# Mutating a nanobody against the Thoeris protein ThsB

Our target was the bacterial Thoeris protein ThsB, a TIR-like domain-containing protein.

Target sequence: MKSRAFVSFDYDNDAVLKEFLIGQAKLDDSPFWIADWSIKVASPGWKEEARRRIRASDVVVVLCGQHTDTAIGVDVEVKIAQEEGIPYFLLKGYKNTTCLKPKAAKSADKMYDWTWSNLKILIGGGR

Starting nanobody, numbered sequentially rather than by an antibody scheme: EVQLVESGGGLVKPGGSLRLSCAASGFTISGYYLAWFRQAPGKEREFVSAISSSGSTAYVDSVKGRFTISRDNAKNSLYLQMNSLRAEDTAVYYCAAFSLDDNTDDNELYWGQGTLVTVSS

Predicted starting complex, target first:
């Protein structure tokens, strides 16, 4: 059965990464489907809505870009995942640039290369 | 040098058809996830269609049944057959490729420069 994924990304800078993941999720052999994704921080009640979406998800996929360490929305979404006991993992969003972890990431959290093989393992709970 | 070059865009009336091509050079597409994206004026770039190295396909709902993605690894090319075109399909169409092969060190993401499709009376 496909895992329900919440996609956390820097709403202001990294929307293109979310669009790539949407395309991958729609492939017939995808092990996941995207149930929800990051909410614009300026939206009223966004933290409560983010918690609702993450609580309903099997896994949180964090797309890391050049500004992820200062993306308040991603930071809050990772904290929510930790509080709710929802597994999450970090993907490197860009090949030839430095990508940064969200501040809420634990020191042991790895940033994985974004390959189909890694994505399948990570969705299945492998770390 | 890696390049993706789109062609086949143009002006077409509603209900018409176009076939987009994306020719790759500097790498072989056989191990790559290939996709089409589009960007309408004043909008963000959005996913349209994808095809995996094994031939599995995906489409955004608004184009299902009208668009057909295909690849020809021998010609190192990606195609998008667009039928029953509508005004809302007007956009610059981009092809993209990235590696899904777990034998590579990185995910490689390549974009074309785009080809304009205008659907207008």
């Amino acid at each position: 059965m496909k895992s329900r994924a919440f996609v956390s990304f820097d709403y202001d800078n990294d929307a293109v990464l979310k669009e790539f993941l949407i395309g991958q999720a729609k492939l017939d052999d995808s092990p996941f489907w995207i149930a929800d994704w990051s909410i614009k921080v300026a939206s009223p009640g966004w933290k409560e809505e983010a918690r609702r979406r993450i609580r309903a998800s099997d896994v949180v996929v964090v797309l890391c870009g050049q500004h992820t360490d200062t993306a308040i929305g991603v930071d809050v979404e990772v904290k929510i995942a930790q509080e709710e006991g929802i597994p999450y993992f970090l993907l490197k969003g860009y090949k030839n640039t430095t990508c940064l972890k969200p501040k809420a990431a634990k020191s042991a959290d790895k940033m994985y290369d974004w390959t189909w093989s890694n994505l399948k393992i990570l969705i299945g709970g492998g770390r | 040098e890696v390049q993706l070059v789109e062609s086949g865009g143009g002006l077409v009336k509603p209900g018409g058809s176009l076939r987009l091509s994306c020719a790759a050079s500097g790498f072989t597409i056989s191990g790559y996830y290939l996709a089409w994206f589009r960007q309408a004026p004043g909008k963000e770039r959005e996913f349209v269609s994808a095809i995996s190295s094994s031939g599995s396909t995906a489409y955004v709902d608004s184009v299902k049944g009208r668009f057909t993605i295909s690849r020809d690894n021998a010609k190192n090319s990606l195609y998008l057959q667009m039928n029953s075109l509508r005004a809302e399909d007007t956009a610059v169409y981009y092809c993209a490729a990235f590696s899904l092969d777990d034998n590579t060190d990185d995910n490689e993401l390549y974009w074309g420069q785009g080809t304009l499709v205008t659907v207008s009376s």

Every structure and binding effect described here was computed, not measured.

## Asp106 to Tyr

We began in the binder's CDR3, with the starting design as the incumbent. In the Asp106 to Tyr variant, the predicted interaction with the target was preserved.

The aspartate had formed a salt bridge with target Lys95. Tyrosine gave that up and lay against target Asp113, while binder Phe47 picked up target Ile22. Perhaps the new packing paid for the lost charge pair, or perhaps that pair was worth little. The incumbent stayed.

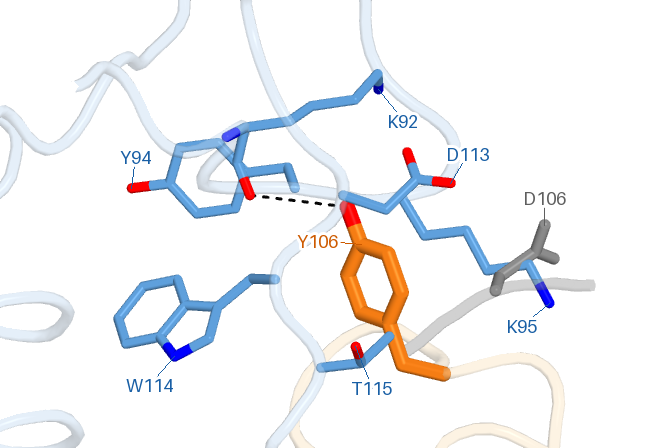
Asp106 to Tyr, with the old binder laid onto the new pose, the old side chain gray, the new one orange, and target residues including Lys95 and Asp113 blue. In every panel, a dashed line is a polar contact in that particular model; the description keeps to bonds found in a majority of the models.

## Ala50 to Arg

The binder with Ala50 to Arg, in CDR2, was predicted to underperform the incumbent.

The alanine had made no steady contact with the target, so you might have expected room to spare. Yet with arginine, the complex could not be modelled with confidence. A long, charged side chain may have been hard to accommodate near target Gly23 and Leu27. The mutation was dropped.

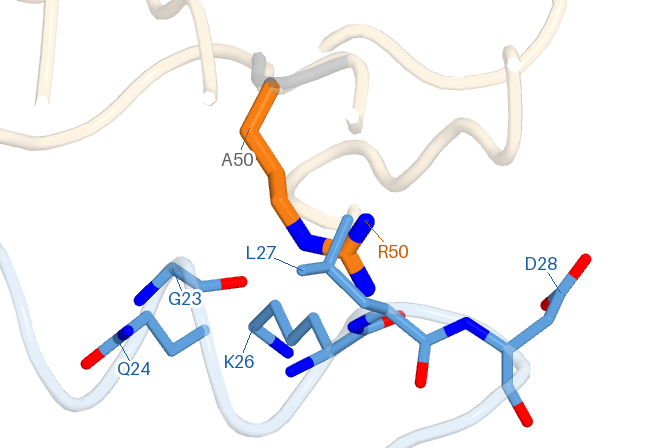
Ala50 to Arg, laid onto the earlier design's pose, near target Gly23, Gln24 and Leu27.

## Asn107 to Ala

This round examined Asn107 to Ala, in CDR3. Computed binding was essentially unaffected.

The asparagine had rested against target Trp114, whereas alanine only grazed target Lys95. Notice that binder Asp106 also lost its salt bridge, the second time that pair had gone without an evident cost. Neither contact seemed essential, and the incumbent remained.

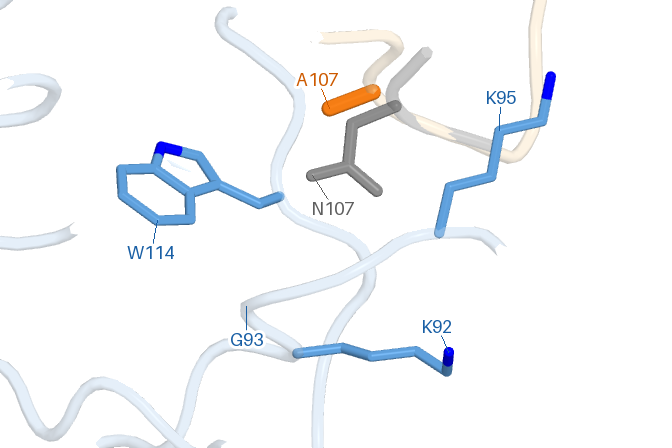
Asn107 to Ala, with target Lys92, Gly93, Lys95 and Trp114.

## Asp106 to Gln

In the Asp106 to Gln variant, the modelled interaction held steady.

Glutamine kept the position polar but removed its charge, and the salt bridge gave way to glancing contacts with target Lys95 and Asn96. This time no new packing stood in for it. Exposed salt bridges often contribute little, because water already solvates both partners well, and that may have applied here. The mutation was not kept.

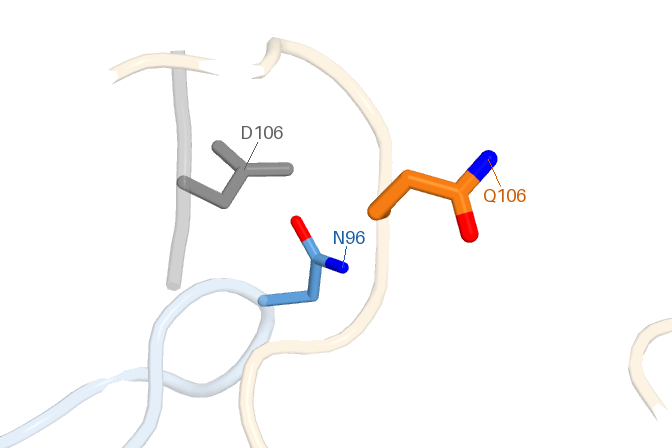
Asp106 to Gln, with the old binder laid onto the new pose, beside target Asn96.

## Tyr33 to Gln

Over in CDR1, the binder with Tyr33 to Gln matched the incumbent in predicted binding.

The tyrosine had spread across target Phe20, Gly23, Gln24 and Leu27, hydrogen bonding to the backbone of Gly23 and Gln24. Glutamine still reached Gln24 and Leu27, with a hydrogen bond to Gln24. Elsewhere, binder Asp106 and Asn107 lost their packing against target Lys95 and Trp114. A smaller polar residue apparently sufficed, but it offered no gain, so tyrosine stayed.

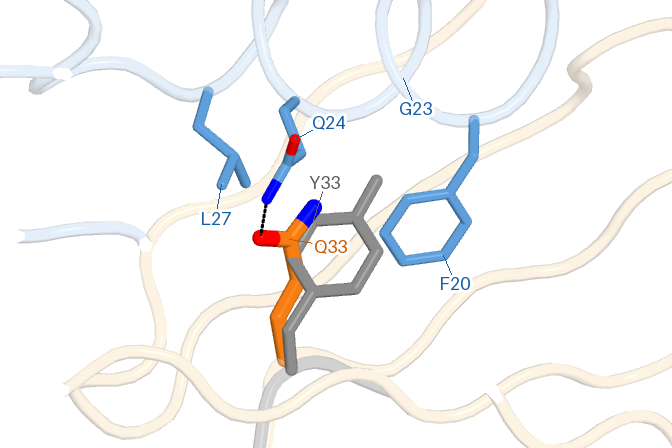
Tyr33 to Gln, with target Phe20, Gly23, Gln24 and Leu27.

## Phe98 to Thr

Next came Phe98 to Thr, in CDR3. It left predicted binding about where it was.

The binder's ring had packed against target Phe20, which threonine hardly reached, and binder Phe47 lost its contact with target Lys26. Why was there no penalty? In the starting design, binder Tyr33, Phe37, Ala96, Leu109 and Trp111 also surrounded target Phe20, so one ring was plausibly dispensable. The incumbent was unchanged.

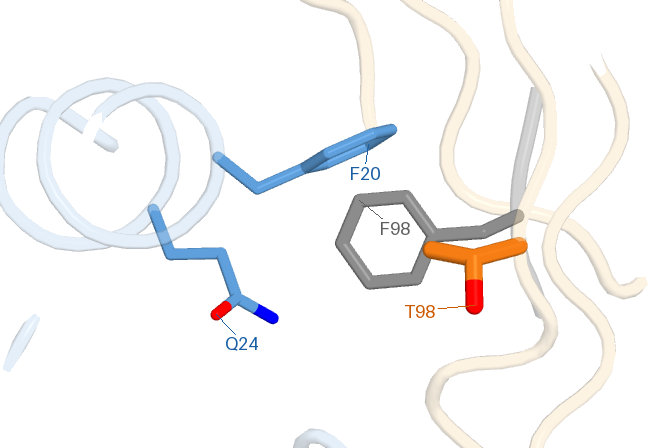
Phe98 to Thr, with target Phe20 and Gln24.

## Leu100 to Ile

In the Leu100 to Ile variant, also in CDR3, the computed interaction was preserved.

Both side chains leaned on target Trp116. They were equal in size and similarly hydrophobic, and moving the branch point apparently made little difference against that broad aromatic surface. Isoleucine was not carried forward.

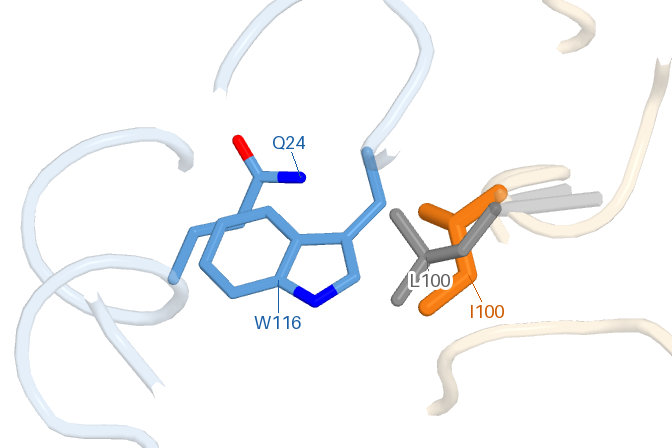
Leu100 to Ile, with target Gln24 and Trp116.

## Ala58 to Leu

The binder with Ala58 to Leu, in CDR2, fell short of the incumbent in predicted binding.

The alanine had sat against target Lys26 and Leu27, where a helix ran into a loop. With leucine, no reliable binding arrangement emerged. The likely reading was crowding, since a methyl group had already been enough to reach the target. The mutation was discarded.

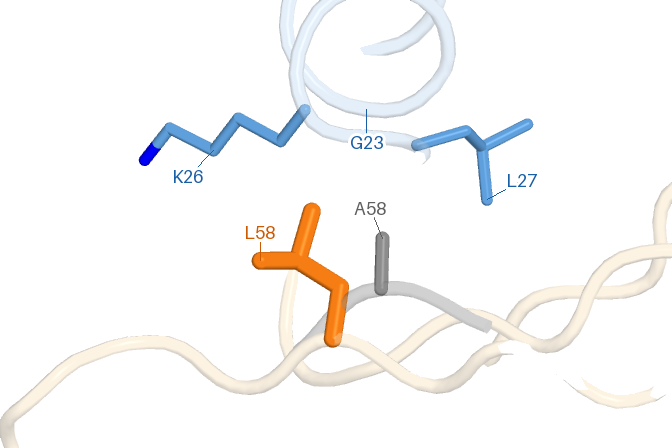
Ala58 to Leu, with target Gly23, Lys26 and Leu27.

## Ala50 to Val

Here the mutation was Ala50 to Val. Modelled binding was largely unaffected by it.

Valine reached target Gly23 and Leu27, where alanine had made no lasting contact. So there was room for a modest hydrophobic group, although filling it brought no clear benefit. The incumbent kept its alanine.

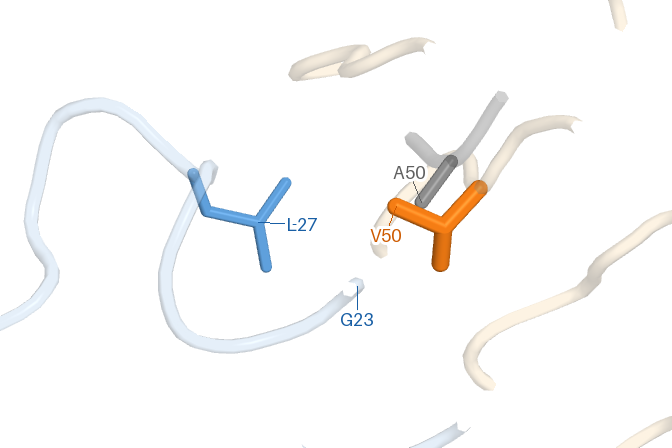
Ala50 to Val, with target Gly23 and Leu27.

## Ala50 to Asp

In the Ala50 to Asp variant, the predicted interaction was weakened.

As with arginine, there was no trustworthy pose to inspect. But aspartate was close in size to the tolerated valine, so bulk alone was a poor explanation. Taken together, the variants suggested that a charge of either sign was costly to bury beside target Gly23 and Leu27. The starting design remained the incumbent.

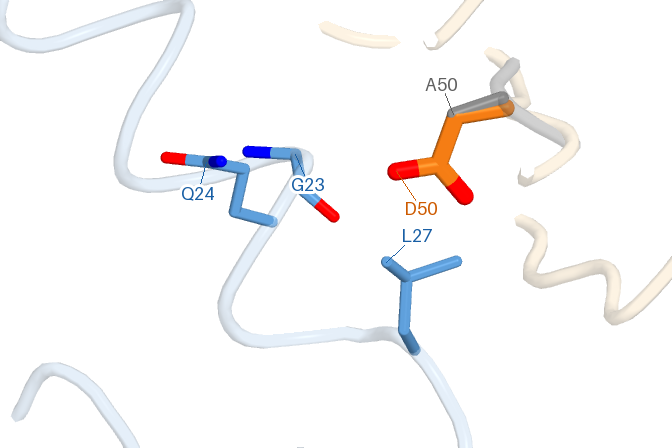
Ala50 to Asp, with target Gly23, Gln24 and Leu27.

## Phe98 to Asn

The binder with Phe98 to Asn was computed to bind about as well as the incumbent.

Asparagine, though smaller and polar, still lay against target Phe20. This agreed with the threonine result: the position did not seem to need an aromatic ring, even with one facing it. The mutation was not adopted.

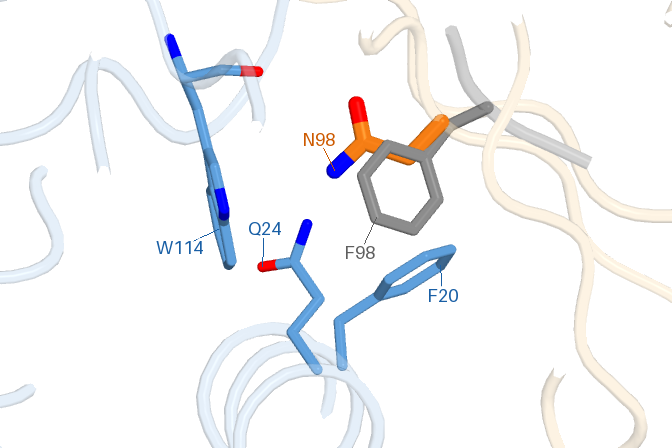
Phe98 to Asn, with target Phe20, Gln24 and Trp114.

## Ser99 to Ala

This round looked at Ser99 to Ala, in CDR3. Predicted binding stayed much the same.

Serine and alanine both merely brushed target Trp114. Around them, binder Glu108 gained contact with target Asn96, while binder Asp106 and Asn107 lost their packing against target Lys95 and Trp114. The loop seemed able to trade such contacts at little cost. Serine stayed.

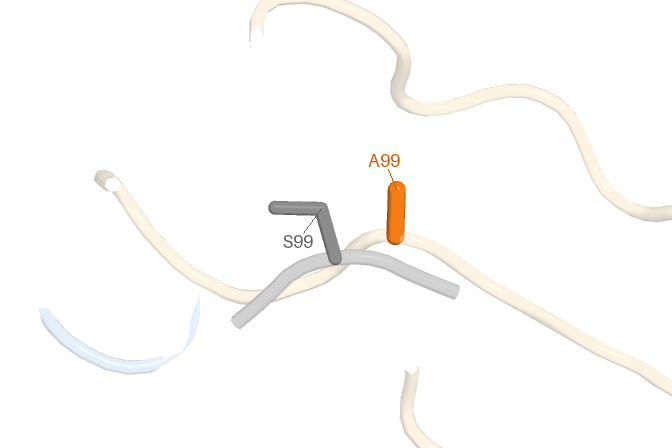
Ser99 to Ala, with no target residue close enough to be drawn.

## Leu100 to Phe

In the Leu100 to Phe variant, the predicted interaction with the target was strengthened.

Leucine had simply rested on target Trp116. Phenylalanine packed against target Gln24 and Trp114, and its backbone formed a hydrogen bond with the backbone of Trp116. Elsewhere, binder Asp61, in the framework, gained a salt bridge with target Lys26, and binder Asn107 settled against target Lys95.

Recall that isoleucine had made no difference here. The larger, flat ring may have spanned the target's helix and neighbouring loop as neither aliphatic residue could, bringing the backbones into register. This variant became the incumbent.

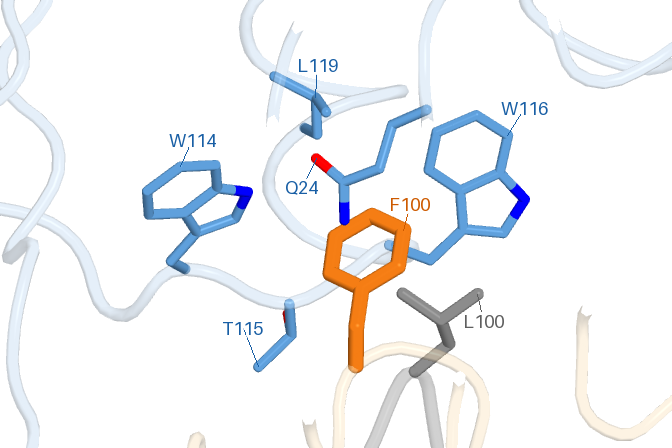
Leu100 to Phe, with target residues including Gln24, Trp114 and Trp116.

## Asp101 to Gly

The binder with Asp101 to Gly, next door in CDR3, was predicted to underperform the new incumbent.

The contacts did not explain this: aspartate had only skimmed target Trp116, and glycine only skimmed target Thr115. Glycine may have loosened the backbone beside binder Phe100, or the lost charge may have mattered. Aspartate was retained.

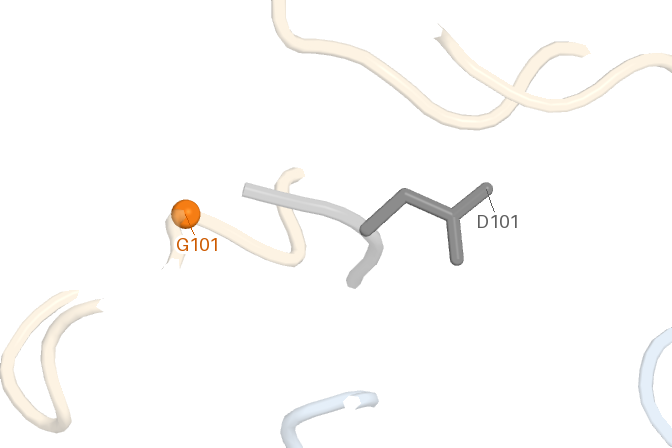
Asp101 to Gly, with the old binder laid onto the new pose and no target residue near enough to be drawn.

## Phe98 to Lys

Then came Phe98 to Lys. Computed binding was greatly enhanced by it.

In the incumbent, Phe98 had touched target Phe20 and Trp114. Lysine kept only Phe20, and binder Tyr33 lost its hydrogen bond to the backbone of target Gln24, so the contacts did not account for the gain.

Lysine can lay its methylene chain along an aromatic ring and offer its charge to the ring face. That might have set it apart from threonine and asparagine, although those were tested before binder Phe100 arrived. The incumbent now carried both Lys98 and Phe100.

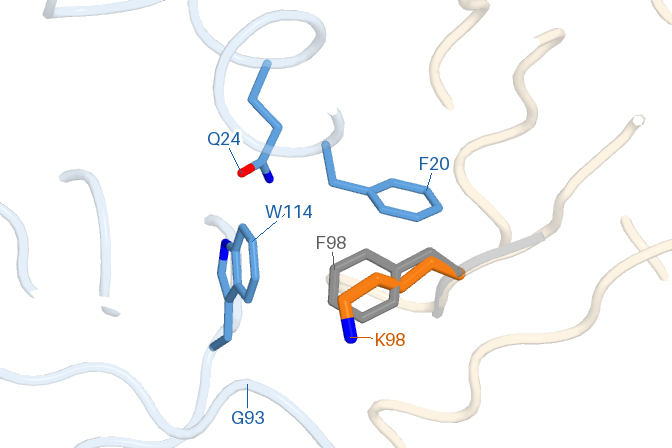
Phe98 to Lys, with target Phe20, Gln24, Gly93 and Trp114.

## Asp106 to Gly

In the Asp106 to Gly variant, the modelled interaction was preserved.

By now the aspartate was only just in reach of target Lys95, and glycine made no steady contact at all. As with tyrosine and glutamine, the side chain here appeared to matter little. The incumbent stood.

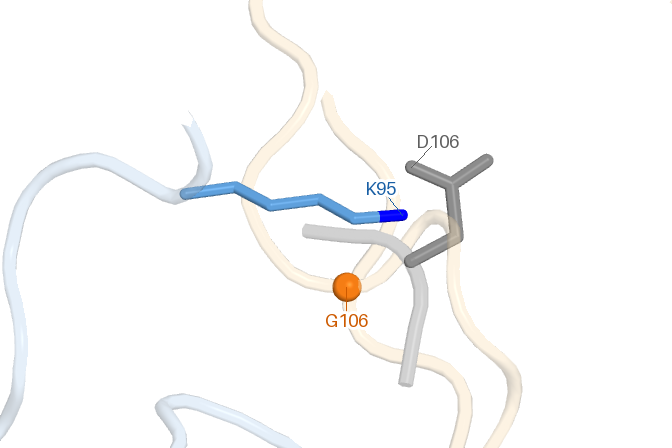
Asp106 to Gly, with target Lys95.

## Ala58 to Gly

The binder with Ala58 to Gly was predicted to outbind the incumbent.

Alanine had pressed against target Lys26 and Leu27, and glycine only grazed them. But hydrogen bonds appeared elsewhere: binder Ser56 reached target Asp29, while binder Ser99 and the backbone of binder Asp101 both engaged target Lys95.

Removing the methyl group may have let CDR2 settle closer, or freed its backbone to adjust. Either idea fitted the order at this position, with glycine ahead of alanine and leucine behind. The mutation was kept.

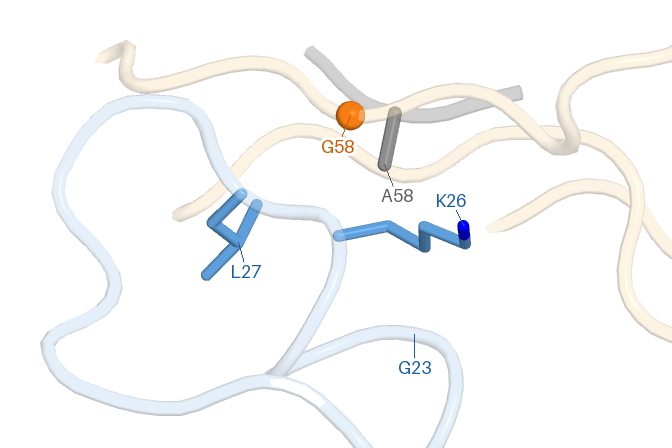
Ala58 to Gly, with target Gly23, Lys26 and Leu27.

## Ala58 to Gly, Phe98 to Lys and Leu100 to Phe together

The best design overall carried these three mutations. Its predicted binding was far better than that of the start, and its interface was modelled with confidence.

Final sequence: EVQLVESGGGLVKPGGSLRLSCAASGFTISGYYLAWFRQAPGKEREFVSAISSSGSTGYVDSVKGRFTISRDNAKNSLYLQMNSLRAEDTAVYYCAAKSFDDNTDDNELYWGQGTLVTVSS

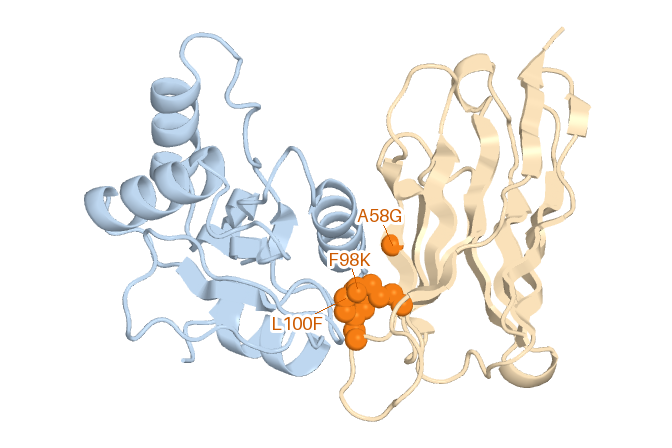
The whole final complex, with the target pale blue, the binder pale orange and the side chains that differ from the start as orange spheres.

So what did this target want from a binder? The predictions favored a largely hydrophobic cradle around target Phe20 and its helix, built from binder Tyr33, Ala96 and Leu109 together with framework Phe37, Phe47 and Trp111. Of these, only position 33 was varied, and it accepted glutamine. Beside that cradle, they favored lysine at binder position 98 and phenylalanine at 100, whose ring met target Phe20, Gln24 and Trp114 while its backbone paired with Trp116.

Polar contacts lined the edges. Binder Ser56, Thr57 and Asp61 engaged target Asp29, Asp28 and Lys26 respectively, and binder Ser99, Asp101 and Glu108 gathered around target Lys95. Binder positions 106 and 107 tolerated every substitution tried.

Where CDR2 faced the end of the target's helix, the predictions favored small, uncharged residues: glycine at 58, and alanine or valine at 50. They argued against bulk at 58, either charge at 50, and, in CDR3, glycine in place of Asp101.